# Tuning a minibinder against a Brachyspira repeat protein

The target was a tetratricopeptide repeat protein from Brachyspira, possibly a single domain of it: MTPDYTNAYGNRGSAKDELGQYKEAIKDYDKAIELEPNTAYLHNDRGWVKKNAGLYKEALKDYKKALELDSDNEYAKSNIANLKKEHGLK

The starting design was an 82-residue helical minibinder: SVKREIREAIQKLDSFHGQIRRIDVAVAIPIEEAIEGLQAALSKGLSEEELQEVLEEYKALMKALAEIVLEAAEEFMEANNQ

Structure prediction before any mutation:
């Protein structure tokens, strides 16, 4: 299995997110994570889509998983802070 | 706030940058310029109205990039993998 398959699902998910297709984007990220479950940025990026879909508690869980996998993930740190500030999450 | 939205735009552009560079290096150059422009806008003391205009230009660019990335990913999957 090559990184190109994981990258292709992640790329399609990211594009679908920007185009407003949030449910389909989450499905693509679910597949990418299935292929590479310990890759921090995939969890951060799925959390981002979930935030855009209004699924704030689920987004927080994905961001926290990204930090668990990579404690130096600055995007995940920033995204958690923004969720807390804007939506009153812990 | 507009500044927070611009920081989020930078995060999204950075996410696309590596992917698009694999597809077409020439398209990656406008992304680098967009990131630099957004970062500069945050540091220049622009008015909220000026920052909003910058953000609107980013939104148009992001939609175009998303269509490029979607097409490339679809082509990859159709070729040999599903």
């Amino acid at each position: 299995m090559t990184p190109d398959y994981t990258n292709a699902y992640g790329n399609r998910g990211s594009a679908k997110d920007e185009l407003g297709q949030y449910k389909e984007a989450i499905k693509d990220y679910d597949k990418a994570i299935e292929l590479e479950p310990n890759t921090a940025y995939l969890h951060n990026d799925r959390g981002w889509v979930k935030k855009n879909a209004g699924l704030y508690k689920e987004a927080l869980k994905d961001y926290k998983k990204a930090l668990e996998l990579d404690s130096d993930n600055e995007y995940a740190k920033s995204n958690i802070a923004n969720l807390k500030k804007e939506h009153g999450l812990k | 706030s507009v500044k927070r939205e611009i920081r989020e735009a930078i995060q999204k552009l950075d996410s696309f940058h590596g992917q698009i560079r694999r597809i077409d290096v020439a398209v990656a150059i406008p992304i680098e310029e967009a990131i630099e422009g957004l970062q500069a806008a945050l540091s220049k003391g622009l008015s909220e109205e000026e920052l909003q205009e910058v953000l609107e230009e980013y939104k148009a660019l992001m939609k175009a990039l998303a269509e490029i990335v979607l097409e490339a990913a679809e082509e990859f999957m159709e070729a040999n993998n599903q």

The site was almost entirely helical. Near the target's N-terminus, the small A8 and A15 sat among Y5, Y9, N11, R12 and a charged stretch from K16 to E18. Further along came W48, Y75, N79 and E86. The binder's helix 3 lay along the N-terminal region, while helix 1 reached from S14 across to those later residues.

All structures and outcomes here were computed, with nothing measured at the bench. Each mutant was made from the current lead, the best design up to that point, and compared with it. Mutations always refer to the binder.

## Q11Y, F16V and A73W

This mutant was predicted to perform far worse than the starting design. No reliable pose emerged, so its contacts were unknown. The binder's Q11 had hydrogen-bonded to target N79, F16 had rested on target S14 and A15, and A73 had sat against target R12. Bulky rings at 11 and 73 may have been hard to accommodate.

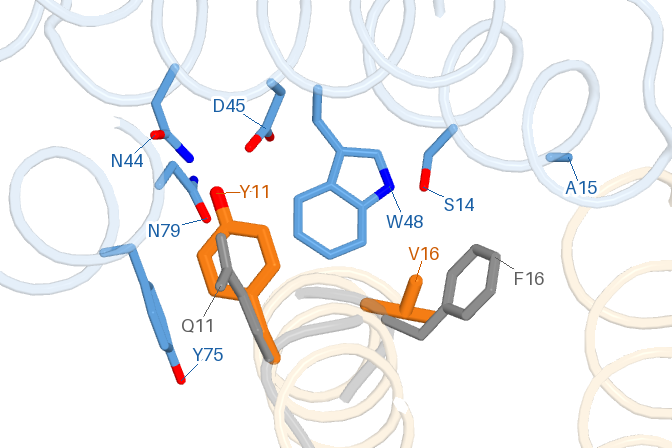
Q11Y and F16V laid onto the earlier pose near target S14, A15, W48 and Y75, with old side chains gray, new ones orange and target residues blue. Here and below, any dashes link polar atoms that lie close in one sampled model; some don't hold up in repeat predictions, and the text doesn't count them.

## F16K, Q19Y and Y58F

The computed verdict was neutral for binding. The new lysine in helix 1 formed a salt bridge with target D17, and the loop tyrosine lay against target N11 and S14. Position 58 contributed little either way. Meanwhile the binder's Q11 lost its contacts with target W48 and N79, so gains and losses may have cancelled.

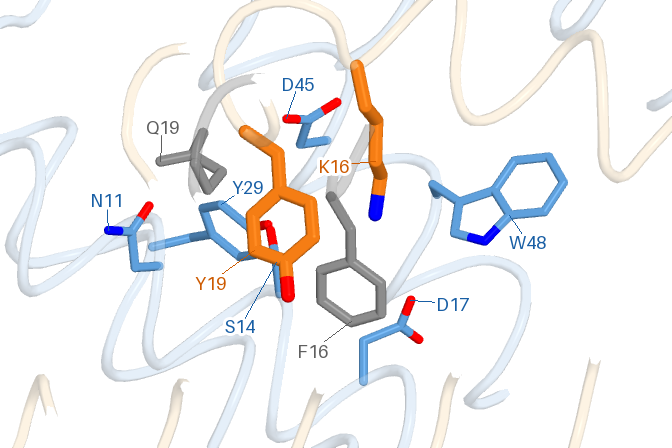
F16K and Q19Y near target N11, S14, D17 and D45, with the old binder laid onto the new pose.

## D14E, L70F and F76L

These mutations seemed to hurt predicted binding. In helix 1, the longer glutamate lost the aspartate's hydrogen bond to target Y75. In helix 3, F70 kept the leucine's partners, but L76 reached only target A8, where the ring had also covered D4 and Y5. Either loss could have mattered.

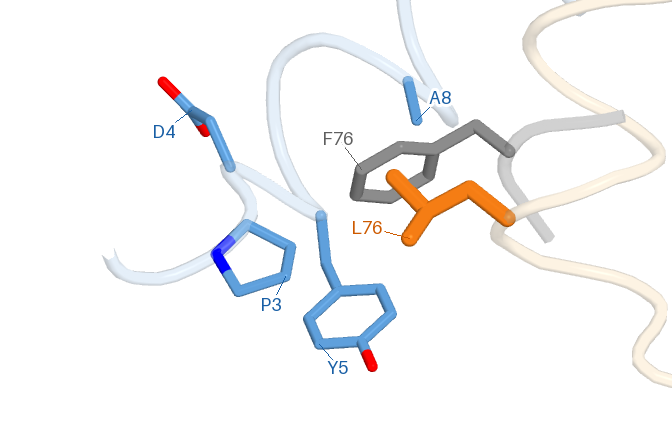
F76L beside target P3, D4, Y5 and A8.

## M62K, A73V and M77E

For modelled binding, this helix 3 trio was detrimental. K62 and E77 gained salt bridges to target E18 and R12, respectively, and V73 touched more of the target than alanine had. However, the methionine's packing on target A8, Y9 and R12 disappeared. Exposed ion pairs compete with water and probably repaid little of that loss.

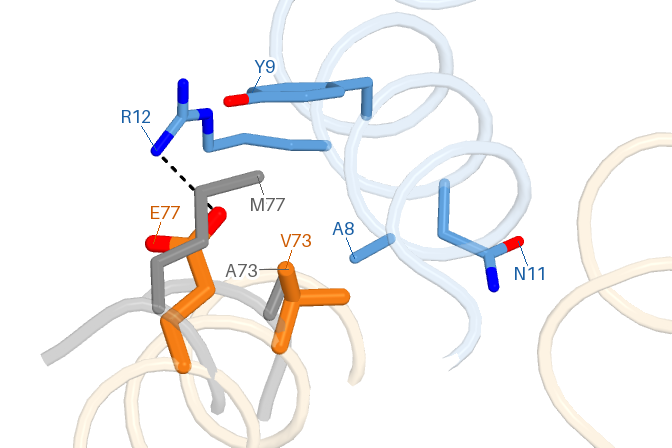
A73V and M77E beside target A8, Y9, N11 and R12.

## K12M, V69I and N81M

This mutant was expected to bind less well than the current lead. K12 in helix 1 had hydrogen-bonded to target S14 and paired with D17. Methionine, lacking the charged amine, only grazed them. Contacts at binder positions 69 and 81 were unchanged, leaving the lysine as the likeliest explanation.

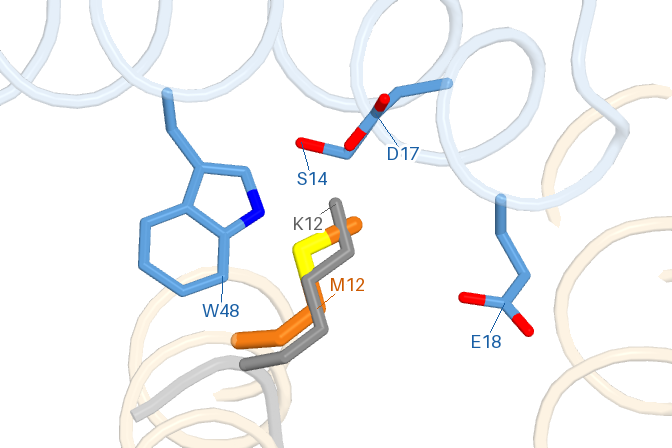
K12M beside target S14, D17, E18 and W48.

## K12M, S15T and A66P

The prediction was strongly destabilizing for binding. The lysine's polar contacts vanished again, and T15 was as marginal as the serine. P66 still met target A15, E18 and L19, but proline lacks the backbone NH that a helix relies on. It may have strained helix 3, where the binder's M62 lost contact with target E18.

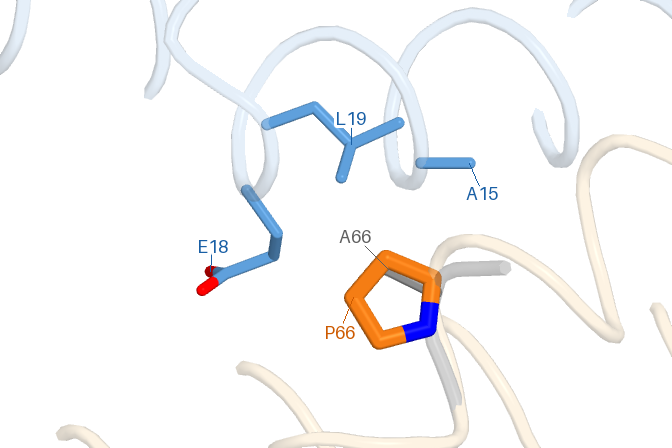
A66P against target A15, E18 and L19.

## E8W, S15K and F76N

In the model, this set appeared to weaken binding. In helix 1, W8 still lay against target W48 but gave up the glutamate's salt bridge to K51, while K15 gained one to target D45. The small, polar N76 made no lasting contact, and the binder's Q11 came away from target W48 and N79.

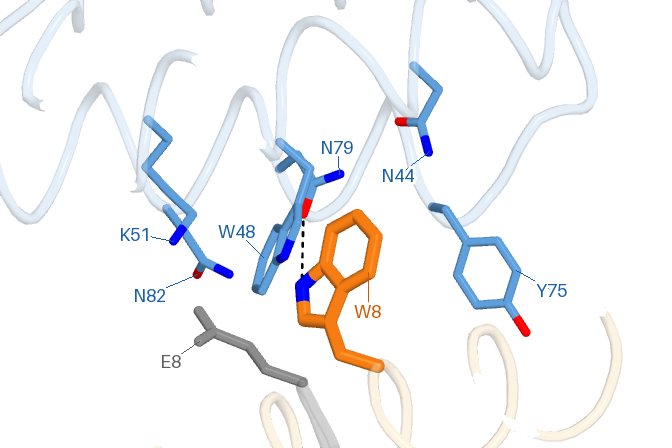
E8W near target W48, K51, Y75 and N79.

## R4Q, K63M and F76R

These changes were unfavorable for predicted binding. In helix 1, Q4 traded a salt bridge with target E86 for a hydrogen bond to N82. M63 settled against target L19. R76 touched only target A8 and formed no salt bridge with nearby D4, suggesting that a flexible, charged chain was a poor substitute for the ring.

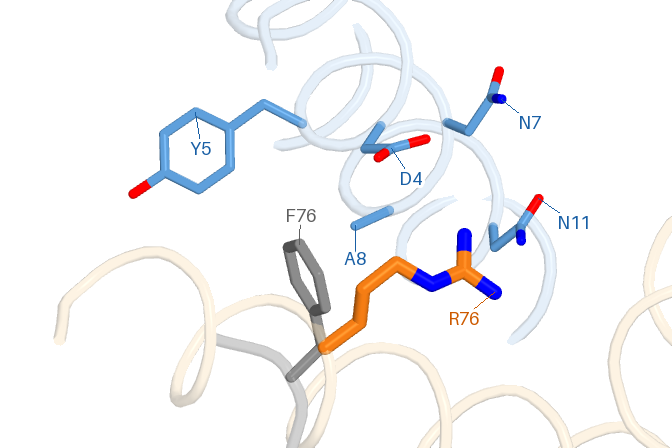
F76R near target D4, Y5, N7, A8 and N11.

## A64E, E67K and F76Y

This mutant was predicted to perform on par with the current lead, so the starting design stayed. In helix 3, position 64 remained out of contact and K67 leaned on target L19. Y76 lost target Y5 but kept D4 and A8, adding a hydrogen bond to D4's backbone, plausibly an even exchange.

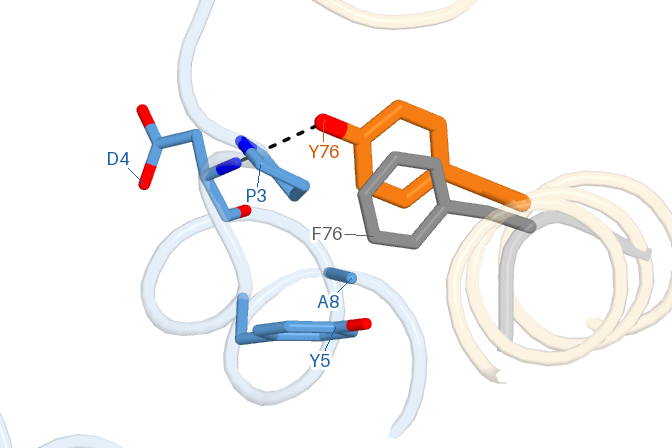
F76Y beside target P3, D4, Y5 and A8.

## F16M, G18K and F76Y

The computed verdict was stabilizing for binding, and all three mutations were carried into a new lead. K18 gave the loop a side chain that reached target Y41, while M16 touched the target less than phenylalanine had. Y76 again bonded to target D4's backbone, and the binder's Q11 gained a hydrogen bond to target N44. Since F76Y had also appeared in a neutral mutant, the changes at 16 and 18 may have mattered more, though neither was tested alone.

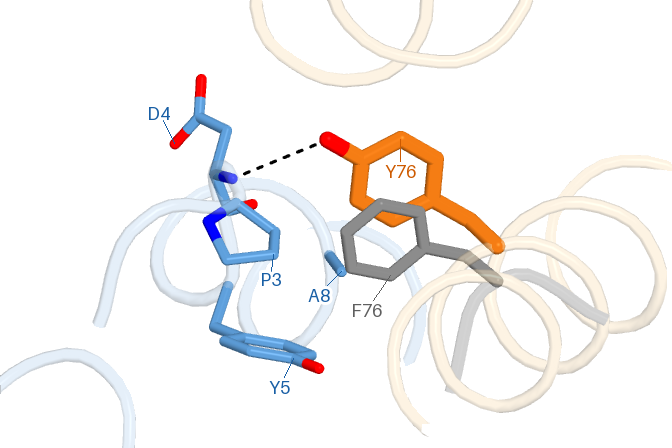
F76Y with target P3, D4, Y5 and A8 around it.

## Q11V, K18W and M77L

This combination looked harmful to predicted binding. V11 could not make the glutamine's hydrogen bonds to target N44 and N79, and the binder's D14 also lost hold of target Y75. In the loop, W18 left target Y41, and in helix 3 the shorter L77 no longer reached target Y5.

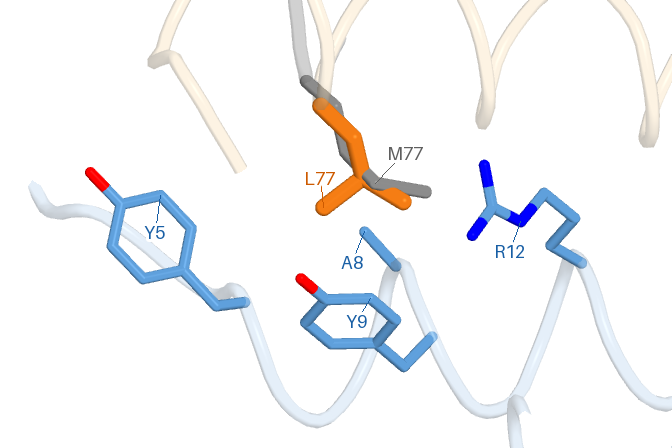
M77L beside target Y5, A8, Y9 and R12.

## M62I, E74D and Y76T

For modelled binding, these helix 3 mutations were a setback. I62 kept its contact with target E18, and D74 formed a salt bridge with target R12. T76, however, only brushed target A8 and lost the bond to D4's backbone. Threonine offered a hydroxyl, but apparently too little reach.

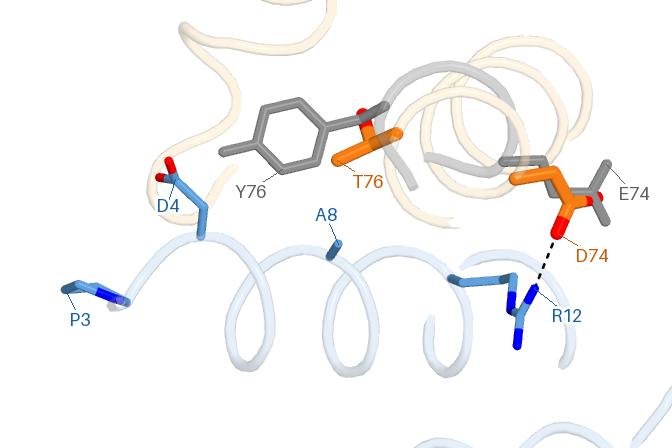
Y76T and E74D near target P3, D4, A8 and R12.

## I10L, Y76K and M77D

Against the target, this mutant was predicted to fare far worse than the current lead. The model could not place it with confidence. The binder's I10 had been peripheral, whereas Y76 and M77 had together covered target Y5, A8 and Y9. Putting two charges on that largely nonpolar patch was the probable cause.

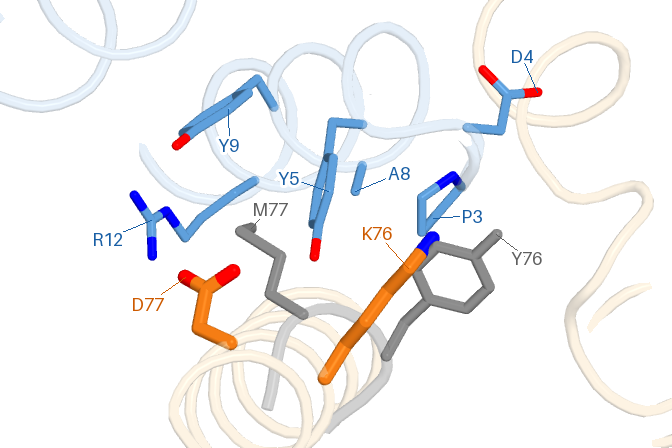
M77D and Y76K laid onto the earlier pose near target D4, Y5, A8, Y9 and R12.

## R4Y, E8W and K59N

The result was strongly destabilizing for computed binding. The pose shifted: Y4 had no salt bridge to target E86, and W8 lay on target D45 and Y75 instead of W48. The binder's Q11 lost target N44, W48 and N79. Position 59 stayed out of contact, so the two large rings may have displaced helix 1.

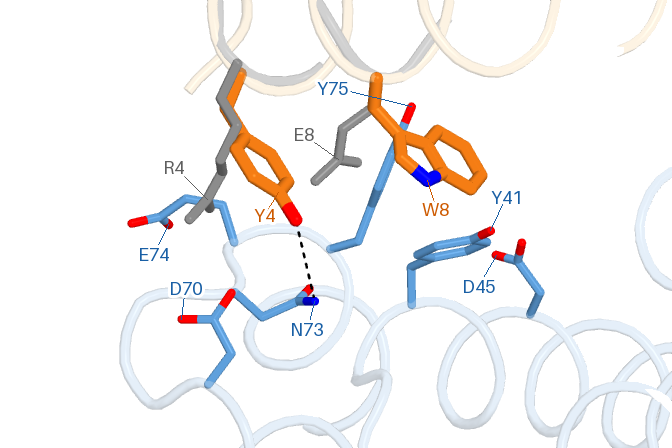
R4Y and E8W near target D45, E74 and Y75, with the old binder laid onto the new pose.

## R4Q, E32L and E67K

This set seemed neutral for predicted binding and was not kept. Position 32 in helix 2 made no contact, and position 67 met target L19 with either charge. Q4 lost the salt bridge to target E86 at no evident cost, which suggested that the earlier R4Q mutant had suffered mainly from its other changes.

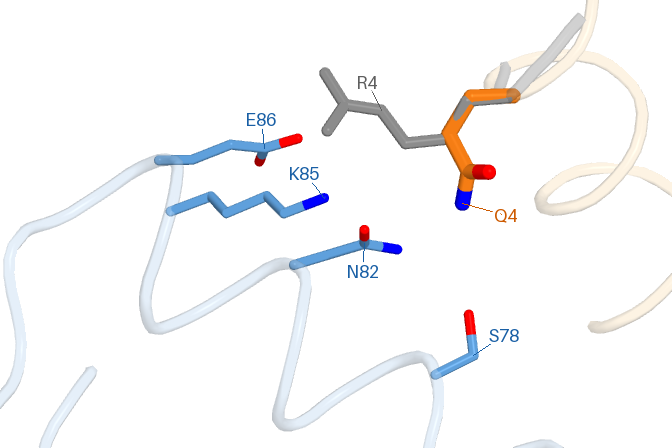
R4Q near target S78, N82, K85 and E86.

## E8V, I23F and E74L

For predicted binding, these mutations were highly detrimental. No trustworthy pose was found. The binder's E8 had rested on target W48 and its E74 on target R12, while I23 in the loop had skimmed target A8 and N11. Crowding by phenylalanine or the loss of two acids were possible causes, but the contacts could not settle it.

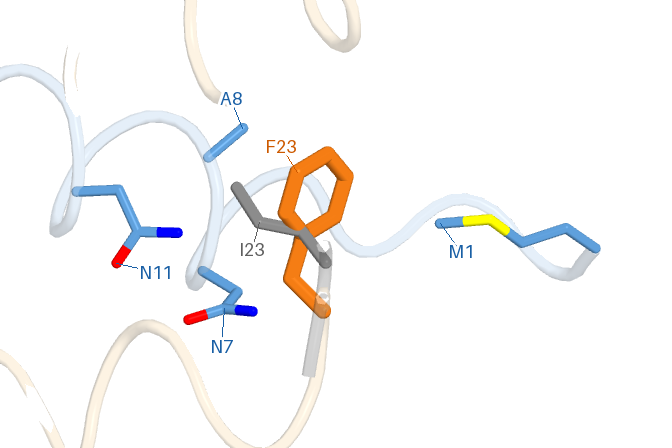
I23F near target M1, N7, A8 and N11.

## E8I, K63Y and M77L

This mutant was expected to perform worse than the current lead. I8 still touched target W48 and Y63 gained target L19, but L77 again fell short of target Y5. In helix 1, Q11 lost target N44 and W48, and K12 lost its bond to target S14's backbone. The added hydrophobic side chains apparently did not compensate.

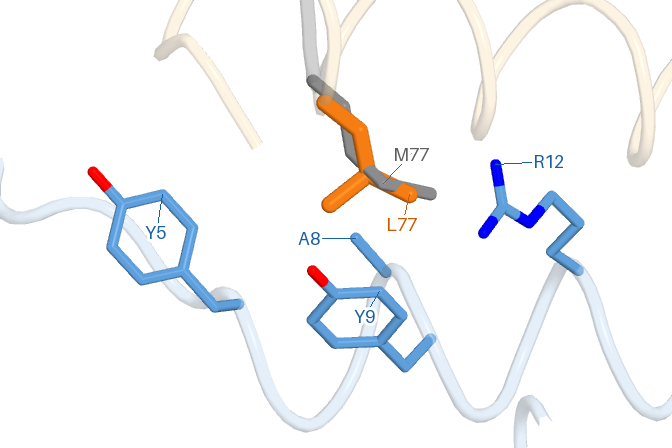
M77L with target Y5, A8, Y9 and R12.

## A26G, L61I and N80H

The modelled verdict was favorable for binding, and all three mutations were kept. Neither G26 in helix 2 nor I61 in helix 3 made lasting target contact, and H80 retained target Y5 while losing P3. Those contacts did not explain the gain. Elsewhere, the backbones of binder M16 and K18 gained hydrogen bonds to target S14 and N11, respectively, while Q19 lost its bonds to N11. The loop may have settled differently.

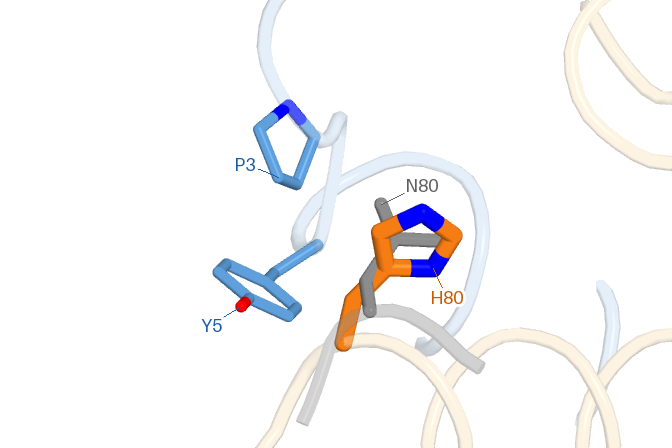
N80H beside target P3 and Y5.

## The final design

That last mutant was the best overall, carrying F16M, G18K, A26G, L61I, F76Y and N80H. It had a confidently modelled interface and was predicted to bind far better than the start.

Its sequence was: SVKREIREAIQKLDSMHKQIRRIDVGVAIPIEEAIEGLQAALSKGLSEEELQEVLEEYKAIMKALAEIVLEAAEEYMEAHNQ

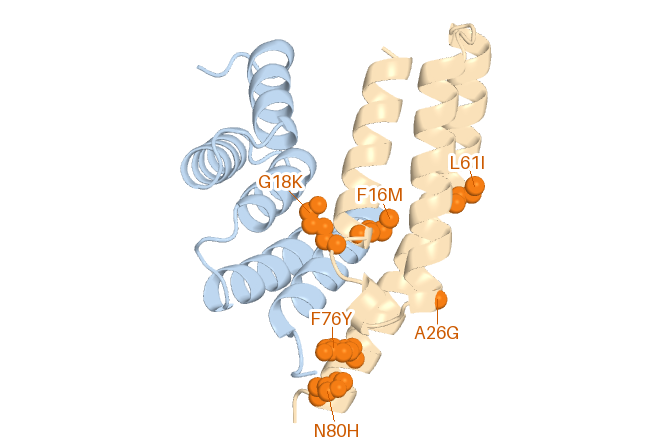
The final complex, with the target pale blue, the binder pale orange and side chains that differ from the start as orange spheres.

## What this target wants

Mutations always came in groups, so these preferences are inferences. On helix 3, the predictions favored an aromatic ring at binder position 76 and methionine at 77, covering the target surface from D4 to R12. Every mutant that removed the ring or the methionine fared worse, even when it gained salt bridges. Alanines at 66 and 73, with V69 and L70, completed that packing face.

On helix 1, the predictions favored polar side chains with specific partners: Q11 for target N44 and N79, K12 for target S14 and D17, and D14 for target Y75. Glutamate at binder position 8 did better than any hydrophobic replacement tried. M16 and K18 belonged to an improved combination, while positions 4 and 67 tolerated some change.

The predictions argued against proline within helix 3, charges at 76 and 77, and large rings at binder positions 4, 8, 11 and 73. Overall, they favored nonpolar packing around target A8 and A15, alongside an intact hydrogen-bond network on the binder's helix 1.